Client: Which surface of SsrA-binding protein does my nanobody cover? Both chains are numbered sequentially.

Target: MSKKNSKNKAGSNTIALNRSARHEYFIEEKIEAGLSLQGWEVKSLRAGKANISEAYVIFRDGEAYLFGSSFLPLQAASSHVVCDPTRTRKLLLSRRELDKLESLIARQGYTVVPLALYWKQCWVKVEIGLVKGKKEHDKREDTKAREWDREKARIMKNKHRG

Starting nanobody: QVQLQESGGGLVQPGGSLRLSCAASGRTSGIVSVSWFRQAPGKEREFVAVAFRRSGKTFYADSVQGRFTVSRDDAKNTVYLQMNSLKPEDTAVYYCAILRLDGSYPGPTYWGQGTQVTVSS

Co-folded model of the target and the binder:
């Protein structure tokens, strides 16, 4: 479903995708999580102003968090609400799911990343993936099209120096 | 642990330009994003712009889109905010902030001390 429509044809349920994830990782398992949101964040997601490609799922004190995602505020001029687009956000998972994921992450080489952000009825959901790195070590990737796209973006702004 | 120092603020006429700098020192590894916020008198601190380190992607508040640009000089550990076509409503103290990972553990947001920008005719 590349670009025939700007929305998800039937309902615009998708808010954001982590398109690079399957190029960077082997995805071993996918789990749906809820997401604890503030009111301004809901507005941002309705407008599609979200990026999850830079984000990770991290675990702390028995809970899971979406770290490094960006939801851009629509009411940037509002004086009564502090809107931090990169706020760390709590993921809503069952205790069983949390225990399973924490156990698996304790093993080297596993990471949890967001794969998709979407609407399910009136709730925002995040599909998270348990992934195994195929970073530089086992990269026989030569997806030159992807590299060319990234290189063009980097050259345009030169912000990718790091 | 991480120190951020903003500079480049000042007084400018409407329509003018300024370039703010945010120099980072100390433990600068693990930076995920660098953001600019601003706070006008009597208002809450509001988002202005963010740049992600890995992808280089940038995002801007609607109020500054098209007028402000974030850039980076990694050799100097410095991030810039170029502000063009300045308006009186851009008057504020501008802060840079970084989101950083310490190993696999999320660090707190680190804030600079702020630099005043005043746009006045």
């Amino acid at each position: 479903m590349s670009k025939k429509n700007s929305k998800n044809k039937a309902g615009s349920n998708t808010i954001a995708l982590n398109r690079s994830a399957r190029h960077e990782y082997f995805i071993e398992e996918k789990i749906e999580a809820g997401l604890s949101l503030q009111g301004w964040e809901v507005k941002s997601l309705r407008a599609g102003k979200a990026n999850i490609s830079e984000a990770y799922v991290i675990f702390r004190d028995g809970e899971a968090y979406l770290f490094g995602s960006s939801f851009l505020p629509l009411q940037a001029a509002s004086s009564h609400v502090v809107c931090d687009p990169t706020r760390t956000r709590k993921l809503l998972l069952s205790r069983r799911e949390l225990d399973k994921l924490e156990s698996l992450i304790a093993r080297q080489g596993y990471t949890v990343v967001p794969l998709a952000l979407y609407w399910k009825q009136c709730w925002v959901k995040v599909e998270i993936g348990l992934v195994k790195g195929k970073k530089e070590h086992d990269k026989r990737e030569d997806t030159k099209a992807r590299e060319w796209d990234r290189e063009k973006a980097r050259i345009m702004k030169n912000k990718h120096r790091g | 642990q991480v120190q951020l120092q903003e500079s480049g603020g000042g007084l400018v006429q409407p329509g003018g330009s300024l370039r703010l700098s945010c120099a980072a020192s100390g433990r600068t590894s693990g930076i995920v994003s660098v953001s600019w916020f601003r706070q006008a008198p009597g208002k809450e601190r509001e988002f202005v712009a963010v740049a992600f380190r890995r992808s280089g992607k940038t995002f801007y508040a609607d109020s500054v889109q098209g007028r402000f640009t974030v850039s980076r000089d990694d050799a100097k550990n410095t991030v810039y905010l170029q502000m063009n076509s300045l308006k009186p409503e851009d008057t504020a103290v501008y802060y840079c902030a970084i989101l950083r990972l310490d190993g696999s553990y999320p660090g707190p947001t680190y804030w600079g001390q702020g630099t005043q920008v005043t746009v006045s005719s």

Consultant: It covers strands bearing the target's Ile58 and Phe67, and neighbouring loops including Glu54, Leu72 and Pro85. Structures and outcomes here are computed, with each mutation's effect inferred from a predicted complex rather than measured.

Client: What does p.Ser33Gly do in CDR1, where the serine grazes the target's Thr86?

Consultant: It is predicted to diminish binding sharply, leaving no reliable pose. So faint a contact hardly explains that; glycine may loosen the loop.

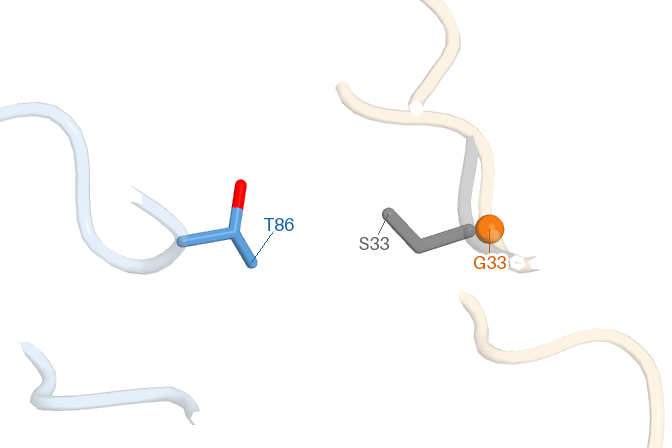
p.Ser33Gly near target Thr86, with old side chains gray, new ones orange and target residues blue. Throughout, dashed lines are the polar contacts of just the one model drawn; the discussion ignores those that don't recur across predictions.

Client: And p.Phe52Leu + p.Lys57Arg in CDR2? The phenylalanine rests against target Glu54, Ser70 and Thr86; the lysine skims Asn51 and Ser53.

Consultant: This mutant badly underperforms in silico, without settling into place. Leucine may fill the ring's space poorly, though arginine could contribute.

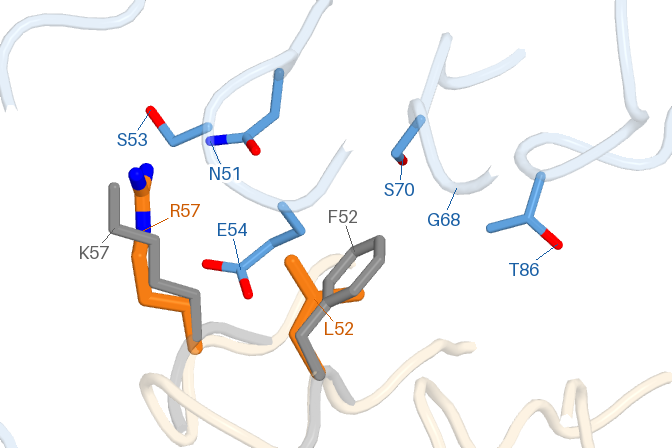
p.Phe52Leu + p.Lys57Arg near target Ser53, Glu54 and Ser70.

Client: What about p.Phe52Ser + p.Arg54Gly + p.Thr58Leu? In this loop, Arg54 pairs with target Glu24, while Thr58 has no lasting partner.

Consultant: A much weaker binder is expected, with no dependable pose. Losing both a ring and a salt bridge could be responsible.

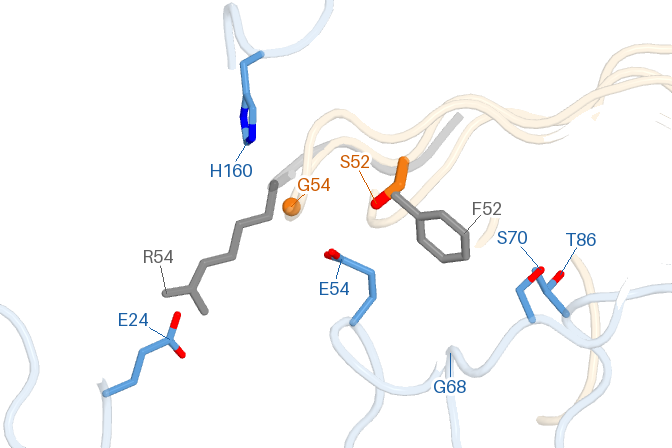
p.Phe52Ser + p.Arg54Gly near target Glu24, Glu54 and Ser70.

Client: Take p.Phe52Met + p.Leu101Ile + p.Tyr105Phe. In CDR3, Leu101 meets target Tyr56 and Phe67, and Tyr105 meets Arg60.

Consultant: Predicted binding falls steeply, and placement becomes uncertain. All three stay hydrophobic, suggesting that shape or the lost hydroxyl matters.

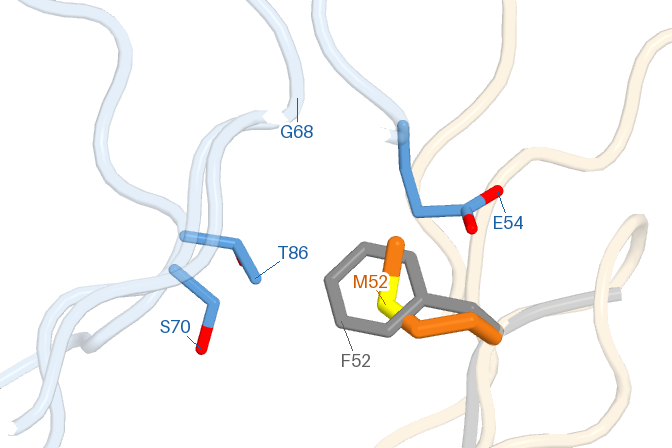
p.Phe52Met near target Glu54, Ser70 and Thr86.

Client: How about p.Phe52Ile + p.Phe59Gly? CDR2's Phe59 lies against target Asn51 and Leu72.

Consultant: It greatly underperforms in silico, with no convincing pose. Removing two rings probably strips away too much packing surface.

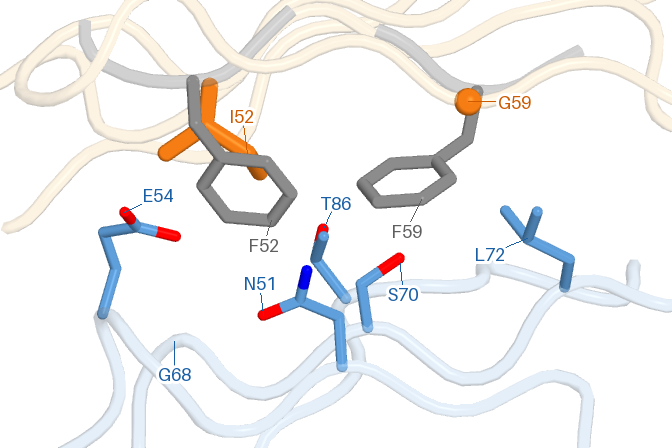
p.Phe52Ile + p.Phe59Gly near target Asn51, Glu54 and Leu72.

Client: And p.Phe52Tyr + p.Arg53Trp? CDR2's Arg53 makes no consistent contact.

Consultant: This outperforms the starting design in silico and becomes the parent. The pose shifts, and Tyr52 sits against target Glu54 and Gly68, hydrogen-bonding to the latter's backbone. A ring with a polar tip plausibly suits this site. Trp53 finds no regular partner but could help indirectly.

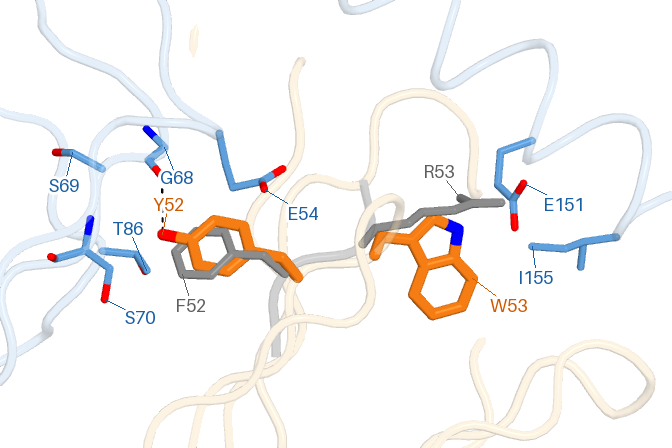
p.Phe52Tyr + p.Arg53Trp with target Glu54, Gly68 and Ser70.

Client: What of p.Arg100Tyr in CDR3, where the arginine brushes target Phe67?

Consultant: It is predicted to boost binding, so it is carried forward. The pose moves again, yet tyrosine also only brushes that ring, leaving the gain unexplained by its contacts.

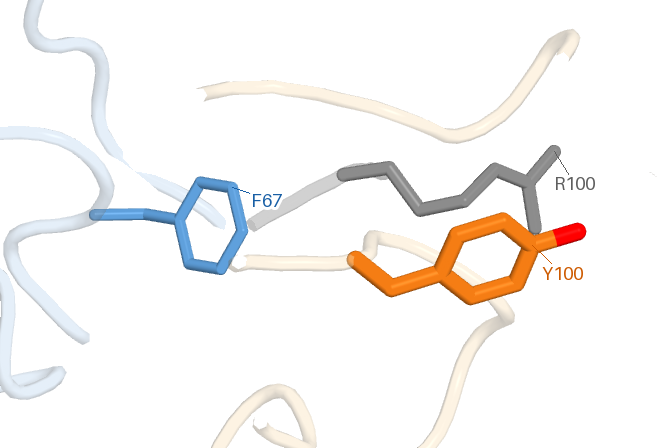
p.Arg100Tyr beside target Phe67.

Client: And p.Leu99Phe? That CDR3 leucine presses against target Phe67.

Consultant: The mutant is expected to be a far weaker binder, and lacks a reliable pose. A rigid, larger ring probably crowds a space that leucine fits.

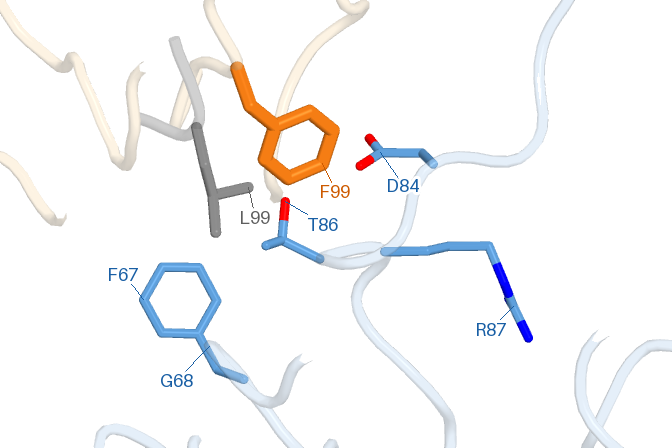
p.Leu99Phe near target Phe67 and Thr86.

Client: Consider p.Tyr105Ile + p.Gly107Thr in CDR3. The tyrosine leans on target Arg60; the glycine has no regular contact.

Consultant: A stronger binder is expected, and this becomes the parent. Ile105 nestles against target Ile58, Arg60 and Tyr65, while Thr107 meets Phe67 and hydrogen-bonds to Thr88. The binder's Val32, Arg54 and Leu101 also reach Trp148 on a target helix. A closer fit against the strands may allow this, though neither mutation can be credited alone.

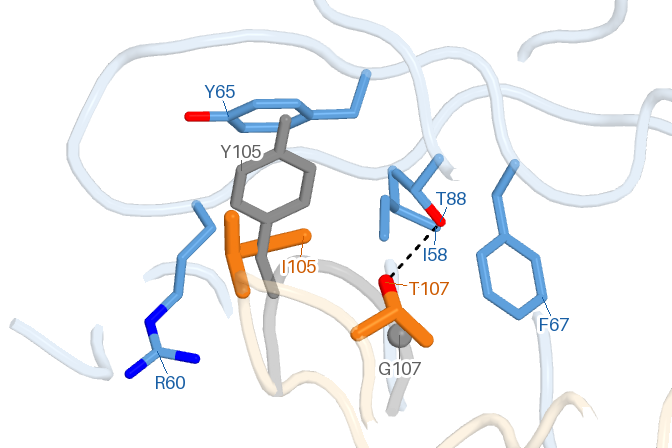
p.Tyr105Ile + p.Gly107Thr with target Ile58, Arg60, Tyr65, Phe67 and Thr88.

Client: How does p.Tyr52Ala + p.Ser104Phe fare? Tyr52 now also hydrogen-bonds to target Ser70; CDR3's Ser104 has no stable partner.

Consultant: It is predicted to diminish binding severely, leaving the pose unresolved. Alanine offers neither ring nor hydroxyl, a likely cause, although the added phenylalanine may interfere too.

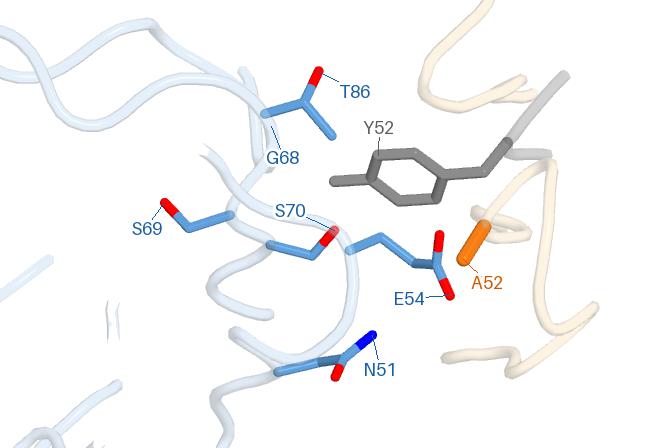
p.Tyr52Ala near target Glu54, Gly68 and Ser70.

Client: What about p.Ser29Phe + p.Gly30Met + p.Ser35Lys in CDR1? The first two residues graze target Trp148; Ser35 makes no lasting contact.

Consultant: The mutant underperforms heavily in silico. Lys35 gains a salt bridge to target Asp84 and a hydrogen bond to Thr86, but Phe29 and Met30 find no steady partners. The binder's Val32 loses Trp148, and its Thr107 loses Phe67 and Thr88. The bulky pair may disturb the loop.

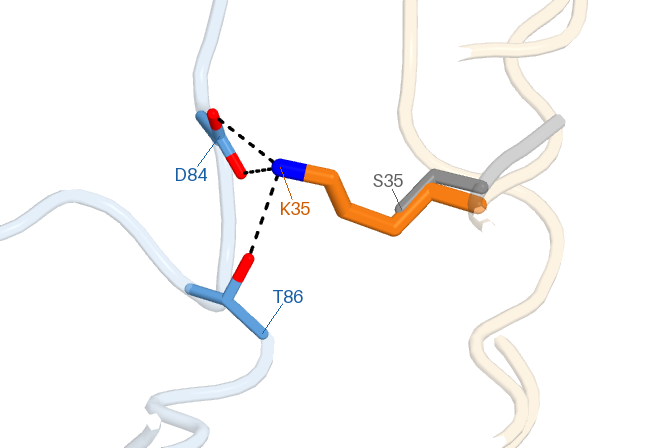
p.Ser35Lys with target Asp84 and Thr86.

Client: And p.Tyr52His + p.Lys57Asn? Beside Tyr52, the parent's Lys57 hydrogen-bonds to target Ser53 and pairs with Glu54.

Consultant: Expect a much weaker binder, as no clear pose is predicted. Histidine may fall short of tyrosine's partners, and asparagine cannot form the salt bridge.

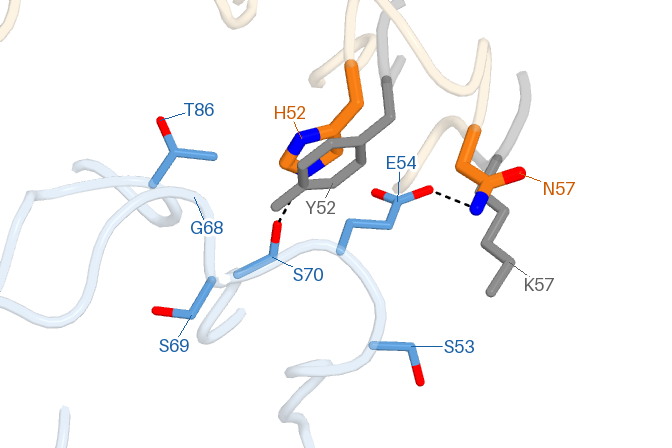
p.Tyr52His + p.Lys57Asn near target Ser53, Glu54 and Gly68.

Client: Take p.Tyr52Thr + p.Leu101Trp + p.Gly103Glu. Leu101 now contacts target Tyr56, Phe67, Trp148, Lys152 and Ile155, and Gly103's backbone hydrogen-bonds to Arg60.

Consultant: It falls far below the parent in silico, with no trustworthy placement. Crowding in CDR3 and the missing tyrosine are both plausible causes.

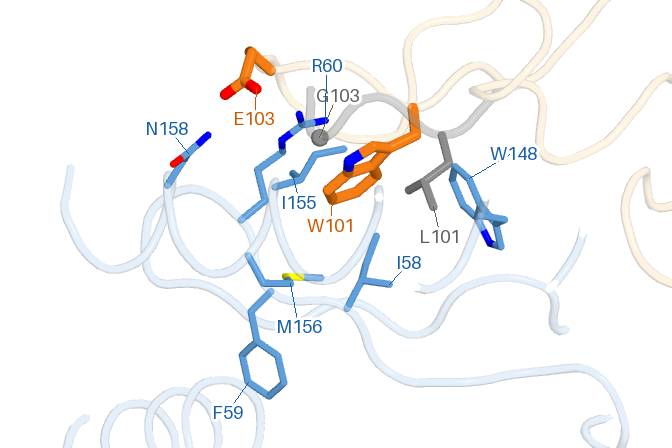
p.Leu101Trp + p.Gly103Glu near target Arg60, Trp148 and Ile155.

Client: What of p.Tyr52Phe + p.Leu101Ile, at two of those contact sites?

Consultant: Predicted binding drops markedly. The pose shifts, and Phe52 returns to its original partners without tyrosine's hydrogen bonds. Ile101 only skims target Tyr56 and Phe67, while the binder's Val32 and Arg54 lose Trp148. Both the hydroxyl and leucine's shape may help hold the parent's orientation.

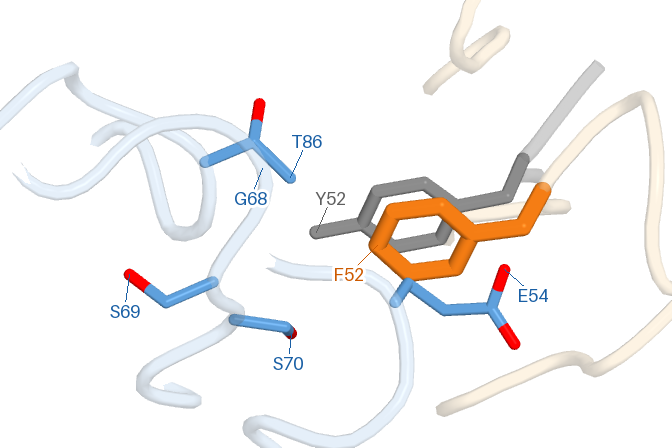
p.Tyr52Phe with target Glu54, Gly68, Ser70 and Thr86.

Client: And p.Tyr100Phe, where the tyrosine lightly touches target Phe67?

Consultant: It underperforms in silico. The light contact remains, but the binder's Lys57 loses its salt bridge to target Glu54, and Leu101 loses Phe67. The hydroxyl may matter indirectly.

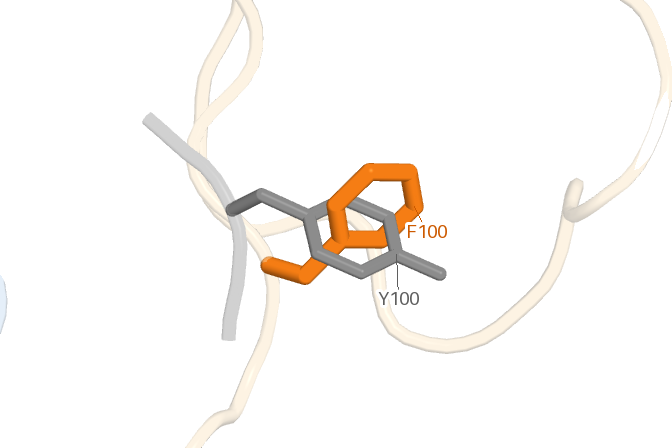
p.Tyr100Phe, with no target residue close enough to draw.

Client: How about p.Gly30His + p.Ser35Lys + p.Trp53Leu? Gly30 grazes target Trp148; the other two lack steady contacts.

Consultant: These are predicted to boost binding, and all are kept. His30 lies against target Trp148 and Glu151. Lys35 pairs with Asp84, rests on Pro85 and hydrogen-bonds to Thr86, while Leu53 has no regular partner. The binder's Arg54 trades Trp148 for a salt bridge with Asp149. Added helix contact and charge pairing may explain the gain, but Lys35 also appears in a much poorer mutant, so its neighbours seem to matter.

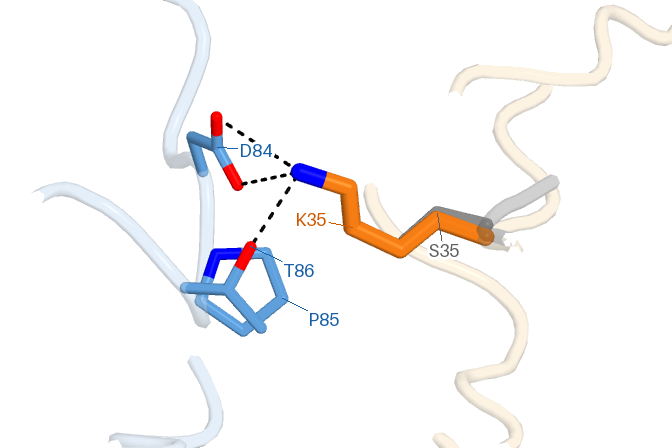
p.Ser35Lys with target Asp84, Pro85 and Thr86.

Client: Which design is best overall?

Consultant: That last mutant, which has a confidently modelled interface and is expected to be a far stronger binder than the starting nanobody.

Its sequence: QVQLQESGGGLVQPGGSLRLSCAASGRTSHIVSVKWFRQAPGKEREFVAVAYLRSGKTFYADSVQGRFTVSRDDAKNTVYLQMNSLKPEDTAVYYCAILYLDGSIPTPTYWGQGTQVTVSS

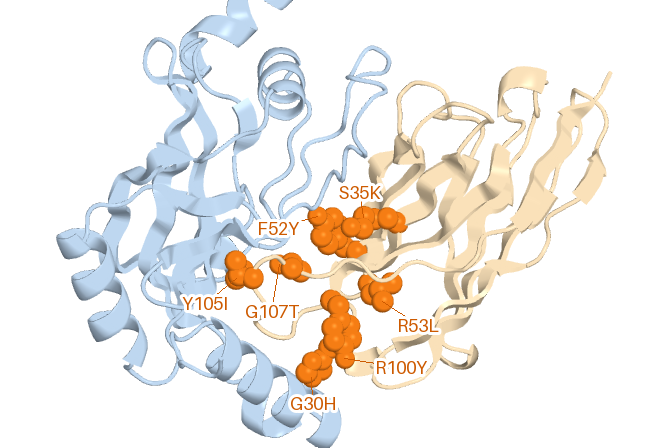
The final complex, with target pale blue, binder pale orange and changed side chains as orange spheres.

Client: So what does this target want from a binder?

Consultant: The predictions favor hydrophobic side chains of the right shape over the target's strands: binder Leu99 and Leu101 on Phe67, with Leu101 also reaching Trp148, and Ile105 beside Ile58. Binder Phe37, Phe47 and Phe59 cover the loops around target Leu72 and Pro85.

They also favor tyrosine at binder position 52, bonding to target Gly68 and Ser70, and at 100, for less obvious reasons. The best design adds His30 against the helix and Thr107 bonded to target Thr88. Its Lys35, Arg54 and Lys57 pair with target Asp84, Asp149 and Glu54, respectively.

Avoid glycine at binder position 33, phenylalanine at 99 and removing the hydroxyl at 100. Replacing Leu101, or putting anything but tyrosine or phenylalanine at 52, also looks unfavorable, though those mutations always come with others.